# Engineering a nanobody against a helix-turn-helix regulator

A small protein surface that mixes charged, polar and nonpolar groups poses a problem of fit: a binder must displace water, replace the hydrogen bonds that water supplied, and still pack closely. The site considered here was such a surface, a short loop and its flanking helices on a helix-turn-helix transcriptional regulator from Eubacteriales. The binder was a 116-residue nanobody (VHH). All structures and outcomes were computed, and none was measured.

Target sequence: MQINKLKARMIEQGYTQRRLADSMGITVQTLNSKINGRSVFSLNEAISISKILDIKNPEEIFFTSTSQKCNDMS

Starting nanobody: EVKLVESGGGLVQPGGSLRLSCAASGSSVRLLVMGWYRQTPGKQRDLVADIASNGNIIYGDSVKGRFTISRDNTKNTVYLQMNSLKPEDTAVYYCYGGTLDNNEYWGQGTQVTVSS

Computed backbone of the complex, before any changes:
């Protein structure tokens, strides 16, 4: 996940973690854990965030090669 | 360290107006969102209005069309113009400031009472 791109988009759209969590229907603590990489976004959550923040290419944020990859199993 | 200092609350008759102000001071911390929440005894704080540094505004449904929020980014100050006040608007109003990284700051609260 490209966390810096997500944070930049949140700034562009004027969303704090509280605003985004409220719009997603989750707690701010849950969102913070996912943003900080302590847990992963589900597909449904990635779709919801992309609708809220008007992200045209969610794969550039959620499914890119980063320090955290979904295929890193160890 | 961010400090939020509120002013402008008080007692007003139904249909009246009040203007709230809140200044953020004492820090270089950038507040992405500033705004106002309100709370009545025994209930959770509800969003009244907030405004992002880019000007994006969200209003609570019960205040749309009656309240206007504005922000001066150079002074780190947010204003709430409350018109057509109703008894149900009676609450403690808290200034709010939020950062991207889940740091949240709250004012001390100012009482707004709408009563005849």
């Amino acid at each position: 996940m490209q966390i810096n791109k997500l944070k930049a988009r949140m700034i562009e759209q004027g969303y704090t973690q509280r605003r985004l969590a409220d719009s997603m229907g989750i707690t701010v603590q849950t969102l913070n854990s996912k943003i900080n990489g302590r847990s992963v976004f589900s597909l449904n959550e990635a779709i919801s965030i992309s609708k809220i923040l008007d992200i045209k290419n969610p794969e550039e944020i959620f499914f890119t090669s980063t320090s955290q990859k979904c295929n890193d199993m160890s | 360290e961010v400090k939020l200092v509120e002013s402008g609350g008080g007692l007003v008759q139904p249909g009246g107006s009040l203007r709230l102000s809140c200044a953020a001071s004492g820090s270089s911390v950038r507040l992405l969102v500033m705004g106002w929440y309100r709370q009545t005894p025994g209930k959770q704080r509800d969003l009244v209005a907030d405004i992002a540094s880019n000007g994006n505004i969200i209003y609570g449904d019960s205040v749309k069309g009656r309240f206007t929020i504005s922000r001066d980014n150079t002074k780190n100050t947010v204003y709430l113009q409350m018109n057509s006040l109703k008894p149900e608007d009676t609450a403690v109003y808290y200034c709010y400031g939020g950062t991207l990284d889940n740091n949240e700051y709250w004012g001390q609260g100012t009482q707004v009472t709408v009563s005849s």

Numbering runs sequentially along each chain and follows no antibody convention.

All three complementarity-determining regions (CDRs) met the target in the starting model. In CDR1, Leu32 lay against target Ile11 and the Gly14–Tyr15–Thr16 loop, and Val33 against Thr16. In CDR2, Asp50, Asn56 and Ile58 gathered around target Arg19, Ala52 rested on Gly14, and Asn54 and Asn56 hydrogen-bonded to the target backbone. In CDR3, Tyr96 and Glu104 met target Arg18, while Leu100, Asp101 and Asn102 covered target Lys7, Met10, Ile11 and Gln17.

Each mutant carried substitutions in the nanobody and was built on, and compared with, the best design so far, called the reference.

## 1. L100R/N102D

The L100R/N102D mutant's affinity was estimated to be far higher than that of the starting design. In CDR3, Leu100 had packed against target Lys7, Met10 and Ile11 and made a backbone hydrogen bond to Gln17, whereas Arg100 kept only the Ile11 contact. Asp102 packed against target Gln17 as Asn102 had, but added hydrogen bonds to its backbone and side chain.

Elsewhere, binder Val33 and Tyr37 gained contacts with target Arg19 and Arg18, respectively, while Asn54 lost its bond to the target Glu12 backbone and Asp101 its salt bridge to Lys7. A carboxylate is a good hydrogen-bond acceptor, so the bonds to Gln17 may have outweighed these losses, although neither substitution was tested alone. Both were carried forward.

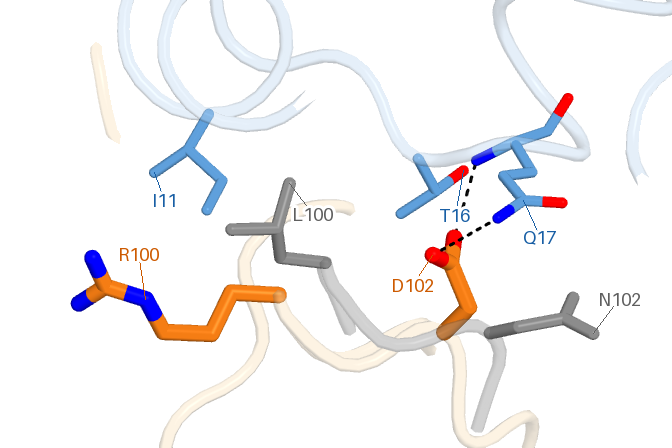
L100R/N102D near target Ile11, Thr16 and Gln17, with the old binder laid onto the new pose, old side chains in gray, new ones in orange and target residues in blue. Here and below, any dashes link polar atoms that lie close in one sampled model; the text follows the consensus of the predictions, so the two can differ.

## 2. I57L/R100N

After I57L/R100N, predicted affinity was greatly reduced. CDR2 residue 57 only grazed target Arg19 as either isomer, and Asn100 lay against target Ile11 as Arg100 had. Binder Tyr37 lost its contact with target Arg18, but these small changes did not readily explain so large a decline. The reference was kept.

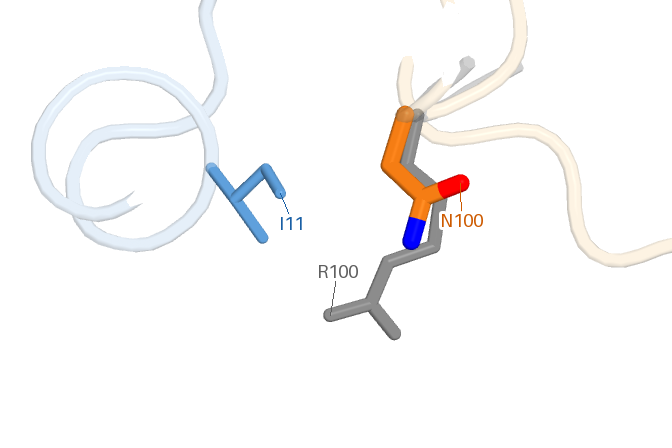
R100N beside target Ile11.

## 3. L32G/D50R

According to the model, L32G/D50R probably impaired recognition severely, and the mutant was discarded. No reliable pose emerged, leaving only the former contacts as a guide. Glycine removed the side chain that had covered target Gly14, Tyr15 and Thr16, while Arg50 put a positive charge where aspartate had formed a salt bridge with target Arg19. Either change could have been costly.

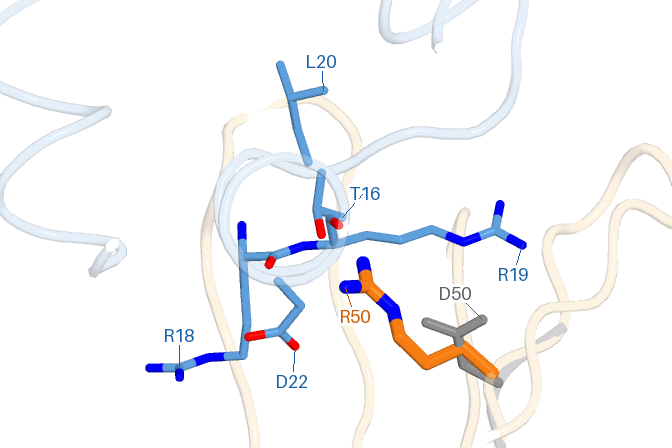
D50R near target Thr16, Arg18, Arg19 and Asp22, with the mutant laid onto the earlier design's pose.

## 4. L32Y/I58L

The binder with L32Y/I58L was predicted to be a far weaker candidate than the reference, which stood. Tyr32 packed against target Ile11 and Gly14 and hydrogen-bonded to their backbones, but gave up leucine's contacts with Tyr15 and Thr16. In CDR2, Ile58 had rested on target Tyr15 and Arg19, whereas Leu58 merely brushed Arg19 and Ser23. The new hydrogen bonds apparently did not repay the lost packing.

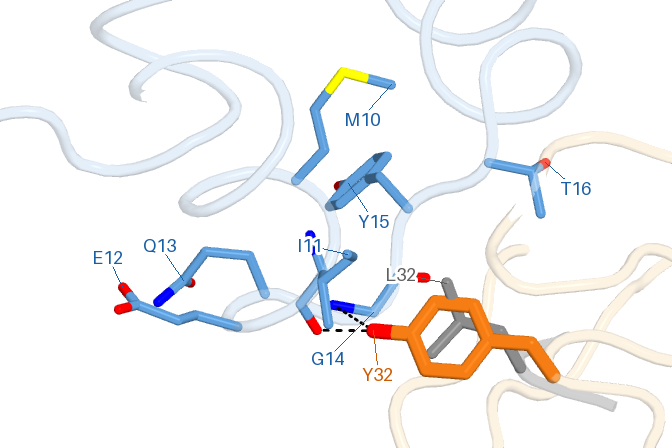
L32Y beside the target segment from Met10 to Thr16.

## 5. I58R/R100Y

Predicted affinity for the I58R/R100Y mutant went down, and neither substitution was retained. Arg58 formed a salt bridge with target Asp22, but lost isoleucine's contact with Tyr15 and brought its positive charge against Arg19. Tyr100 preserved the contact with target Ile11, which binder Leu32 now also reached. Repulsion between the arginines may have offset the new ion pair.

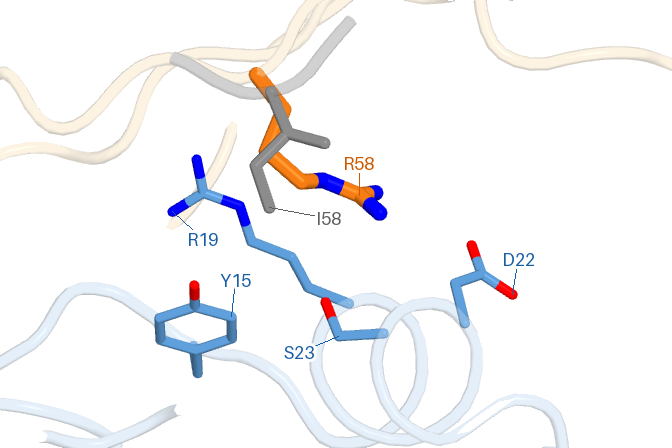
I58R among target Tyr15, Arg19, Asp22 and Ser23.

## 6. L32F/G98E

The L32F/G98E mutant's affinity was estimated to be far below that of the reference, and it could not be placed on the target with confidence. Phenylalanine put a rigid ring where Leu32 had fitted the target loop. Glutamate added bulk and charge in CDR3, where Gly98 had just reached target Thr16. Crowding at either position was plausible, and both substitutions were dropped.

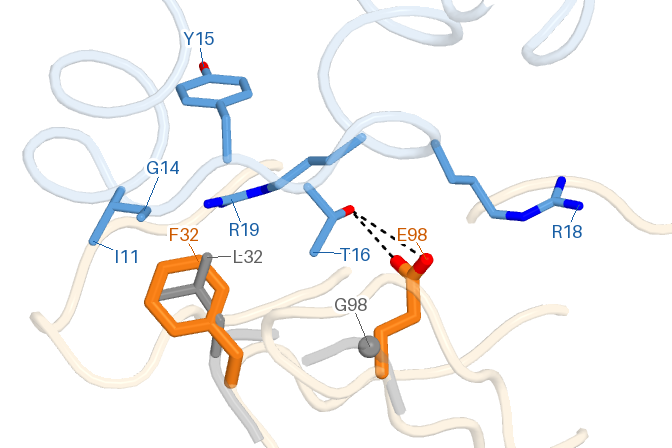
L32F/G98E with target Ile11, Gly14, Tyr15, Thr16, Arg18 and Arg19.

## 7. L31F/G98A

After L31F/G98A, computed affinity improved, and this mutant became the reference. CDR1 residue 31 made no persistent target contact before or after, and Ala98, like glycine, only skimmed target Thr16. Binder Leu32 gained packing against target Ile11, and Asn54 a hydrogen bond to the target Gln13 backbone. Meanwhile, binder Tyr37 and Trp106 lost contact with target Arg18, and Tyr37 lost a hydrogen bond to Asp22.

The substituted residues' own contacts did not explain the gain. An indirect effect on loop shape was possible, since alanine restricts the backbone more than glycine does.

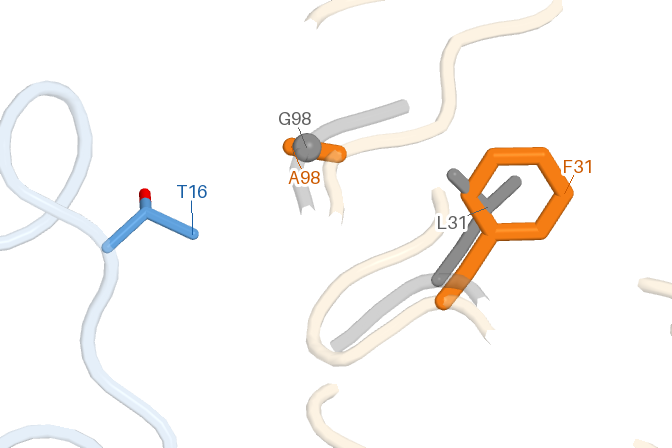
L31F/G98A with target Thr16.

## 8. V33A/Y96E

In the model, V33A/Y96E probably weakened recognition greatly, and the mutant was set aside without a dependable pose. Alanine shortened the CDR1 side chain that had rested on target Thr16. Tyr96 had only lightly touched target Arg18, and although glutamate offered a complementary charge, there was no evidence that a salt bridge formed.

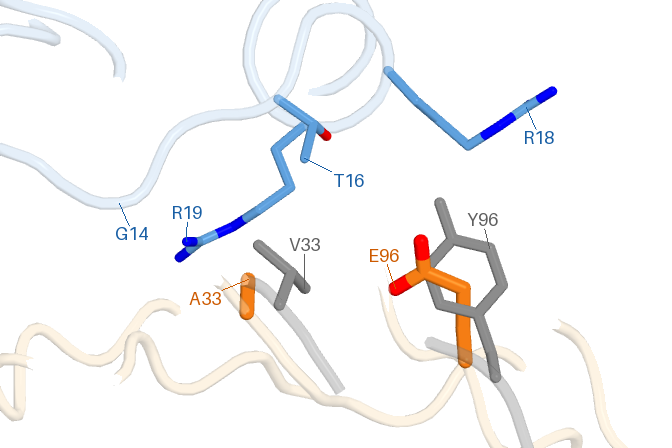
V33A/Y96E with target Gly14, Thr16, Arg18 and Arg19.

## 9. I51D/Y96D

The binder with I51D/Y96D was computed to be a much weaker candidate than the reference and was not kept. Its placement was uncertain. Ile51 and Tyr96 had made only marginal contact with target Arg19 and Arg18, respectively, so lost contacts explained little. The isoleucine at the start of CDR2 usually faces into the nanobody fold, where a charge could be disruptive.

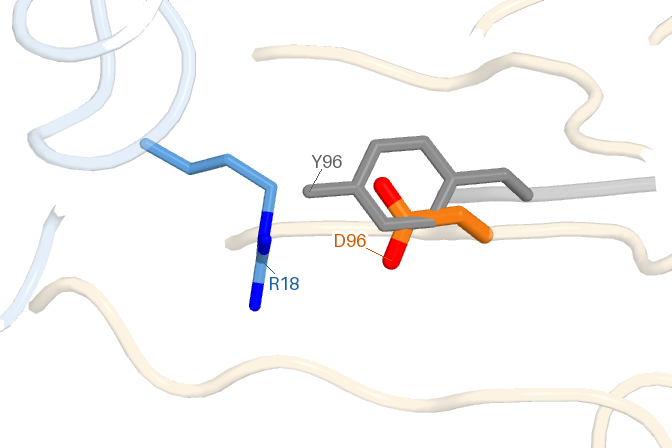
Y96D beside target Arg18.

## 10. L32Y/N103V

Predicted affinity for the L32Y/N103V mutant fell sharply, and no convincing complex was obtained. Leu32 had packed against target Ile11, Gly14 and Thr16, whereas Asn103 in CDR3 had no stable target contact. Together with mutants 4 and 6, this suggested that an aromatic ring suited position 32 poorly. The reference was unchanged.

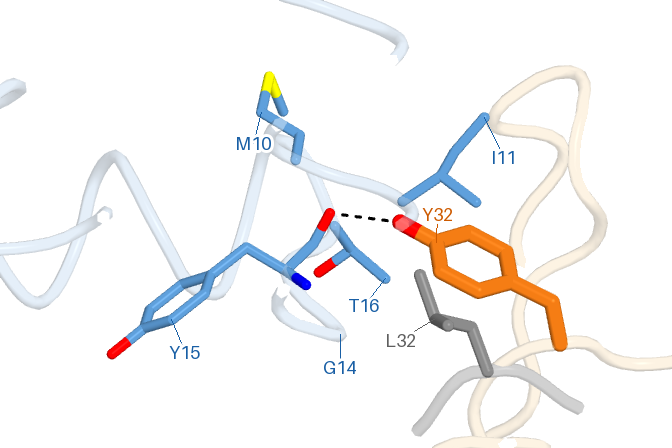
L32Y with target Met10, Ile11, Gly14, Tyr15 and Thr16.

## 11. D50Y/D102N

The D50Y/D102N mutant's affinity was estimated to be far lower than that of the reference, and its pose was unresolved. Two carboxylates disappeared together: Asp50 had paired with target Arg19, and Asp102 had hydrogen-bonded to target Gln17. Tyrosine cannot ordinarily form that ion pair, and asparagine is a weaker acceptor, so either loss may have mattered. Both aspartates were kept.

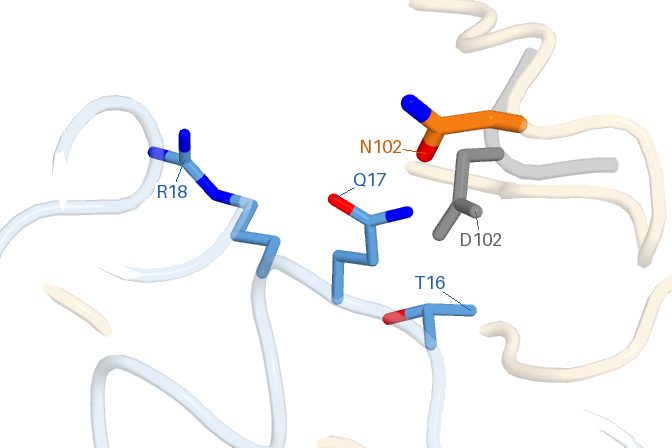
D102N near target Thr16, Gln17 and Arg18, with the mutant laid onto the earlier design's pose.

## 12. I57Q/A98Q

After I57Q/A98Q, modelled affinity was much reduced, and the mutant, lacking a trustworthy pose, went no further. Ile57 had grazed target Arg19, and Ala98 target Thr16. A light contact need not imply spare room: like glutamate in mutant 6, glutamine may have been too large for position 98.

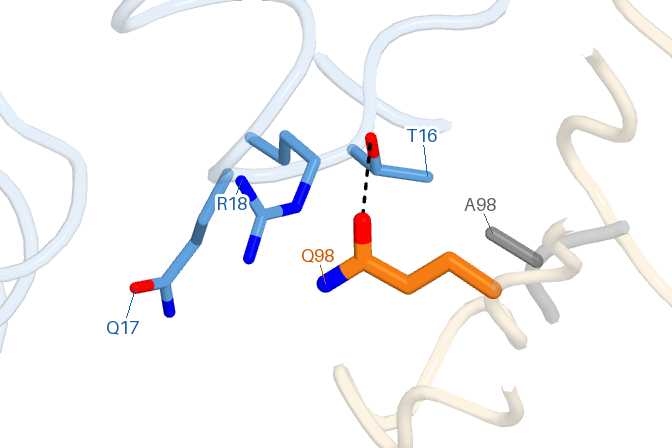
A98Q beside target Thr16, Gln17 and Arg18.

## 13. D50P/D102E

The model indicated that D50P/D102E probably damaged recognition severely, and it gave no reliable binding geometry. Proline removed the charge that had paired with target Arg19 and could also have distorted the backbone. Glu102 conserved its charge, but an extra methylene may have misaligned the hydrogen bonds to target Gln17. Neither substitution was adopted.

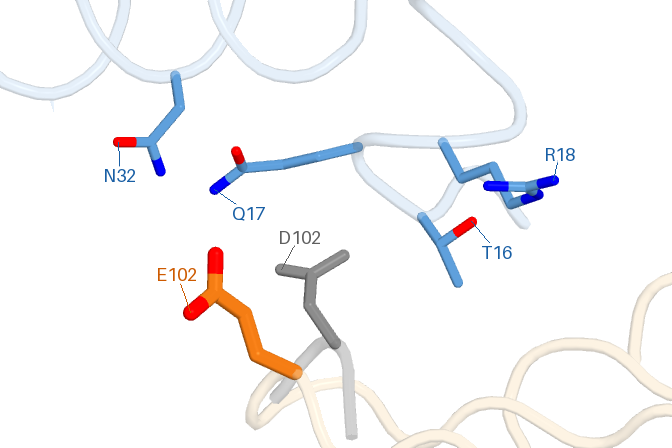
D102E near target Thr16, Gln17, Arg18 and Asn32, with the mutant laid onto the earlier design's pose.

## 14. V33I/A52I

The binder with V33I/A52I was predicted to be far weaker than the reference and could not be positioned confidently. Val33 had lain against target Thr16, and Ala52 against target Gly14. Because glycine lets a partner approach the backbone closely, there may have been little space here for larger side chains. The smaller residues stayed.

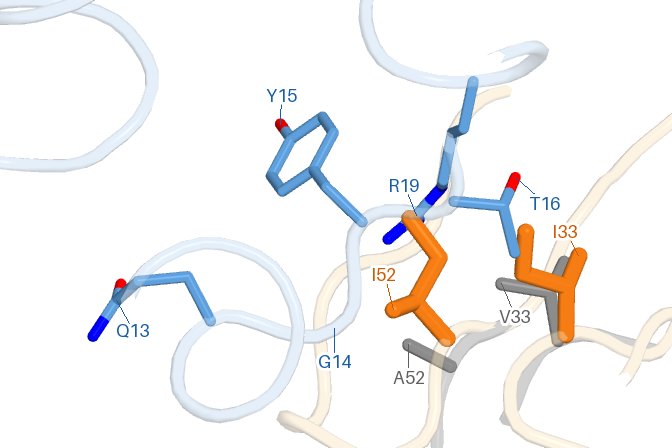
V33I/A52I near target Gln13, Gly14, Tyr15, Thr16 and Arg19, with the mutant laid onto the earlier design's pose.

## 15. L32A/D50N

Predicted affinity for the L32A/D50N mutant dropped steeply, and no well-defined complex emerged. Alanine was probably too short to reproduce leucine's contacts with target Ile11, Gly14 and Thr16. Asparagine kept roughly the shape of Asp50 but lacked the charge for a salt bridge with target Arg19. The two effects could not be separated, and the reference stood.

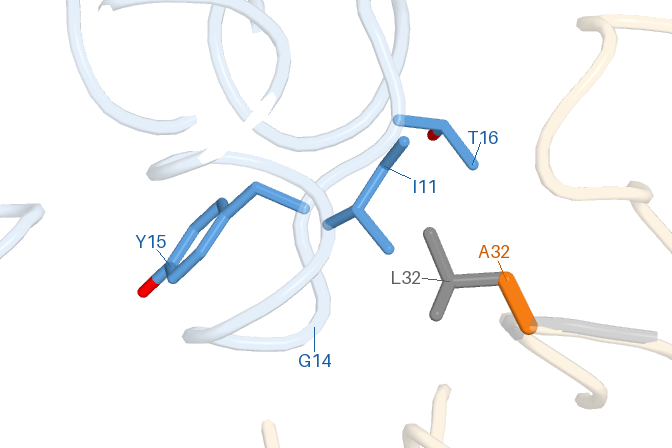
L32A near target Ile11, Gly14, Tyr15 and Thr16, with the mutant laid onto the earlier design's pose.

## 16. N56S/N103I

After N56S/N103I, predicted affinity improved, and both substitutions entered the reference. In CDR2, Ser56 preserved the backbone hydrogen bond that Asn56 had made to target Arg19 and added another hydrogen bond to the same residue. Its short hydroxyl side chain may have been better placed than the amide. Residue 103 had no lasting target contact in either form, although an indirect contribution remained possible.

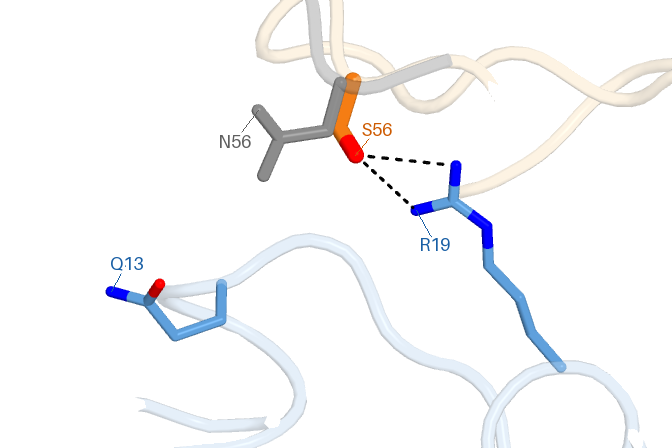
N56S with target Gln13 and Arg19.

## 17. Y96E/R100L

By the model's estimate, Y96E/R100L probably impaired recognition greatly. In this reference Tyr96 packed against target Arg18, but Glu96 scarcely reached it and formed no salt bridge. Leu100 contacted target Ile11 as arginine had. In keeping with mutants 8 and 9, an aromatic surface seemed more useful than an acid at position 96, though R100L may also have contributed. Both substitutions were rejected.

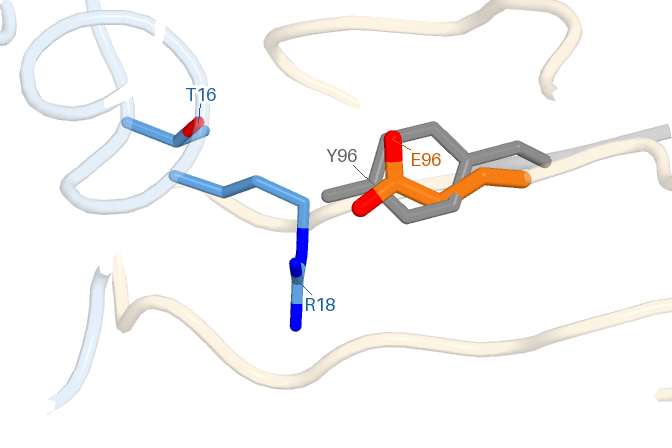
Y96E beside target Thr16 and Arg18.

## 18. R100F/E104V

The binder with R100F/E104V was computed to be a far weaker candidate than the reference and yielded no credible pose. Phenylalanine might have replaced the packing of Arg100 against target Ile11, but valine could not reproduce the salt bridge between Glu104 and target Arg18. That loss was a plausible cause, and the reference was retained.

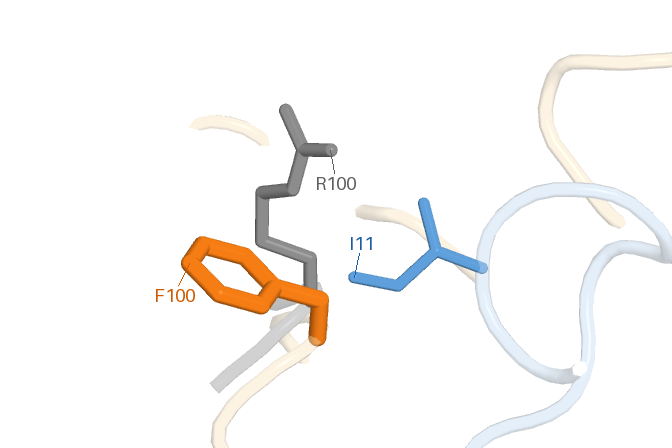
R100F beside target Ile11.

## The resulting design

The best design was mutant 16, which carried L31F/N56S/G98A/L100R/N102D/N103I relative to the start. It was predicted to bind far better than the starting nanobody, and its interface was modelled with moderate confidence.

Final sequence: EVKLVESGGGLVQPGGSLRLSCAASGSSVRFLVMGWYRQTPGKQRDLVADIASNGSIIYGDSVKGRFTISRDNTKNTVYLQMNSLKPEDTAVYYCYGATRDDIEYWGQGTQVTVSS

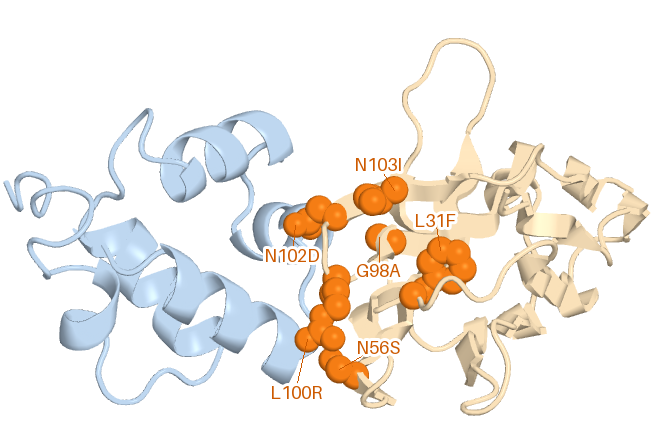
The whole final complex, with the target in pale blue, the binder in pale orange and the side chains that differ from the start as orange spheres.

## What this target asked of a binder

Because substitutions came in pairs, preferences at single positions remained inferences. The predictions favored well-placed partners for three consecutive target residues. Target Gln17 was met by a short hydrogen-bond acceptor, Asp102. Target Arg18 was met by an acid, Glu104, and an aromatic surface, Tyr96. Target Arg19 was surrounded by the charge of Asp50, the small polar Ser56 and the branched, nonpolar Ile58.

Over the target loop from Gly14 to Thr16, the predictions favored nonpolar binder side chains of closely matched size: Leu32, Val33, Ala52 and Ala98. Nearby, binder Asn54 hydrogen-bonded to the target Gln13 backbone, and Arg100 lay against target Ile11. Phe31 and Ile103 accompanied gains without steadily touching the target.

The predictions argued against removing the acids at binder positions 50 and 104, neutralizing or lengthening Asp102, shrinking Leu32 or making it aromatic, and placing large residues at 52 or 98. They also disfavored a positive charge beside target Arg19 and an acid in place of Tyr96. Even on this arginine-bearing surface, negative charge appeared to help only where the geometry gave it a partner.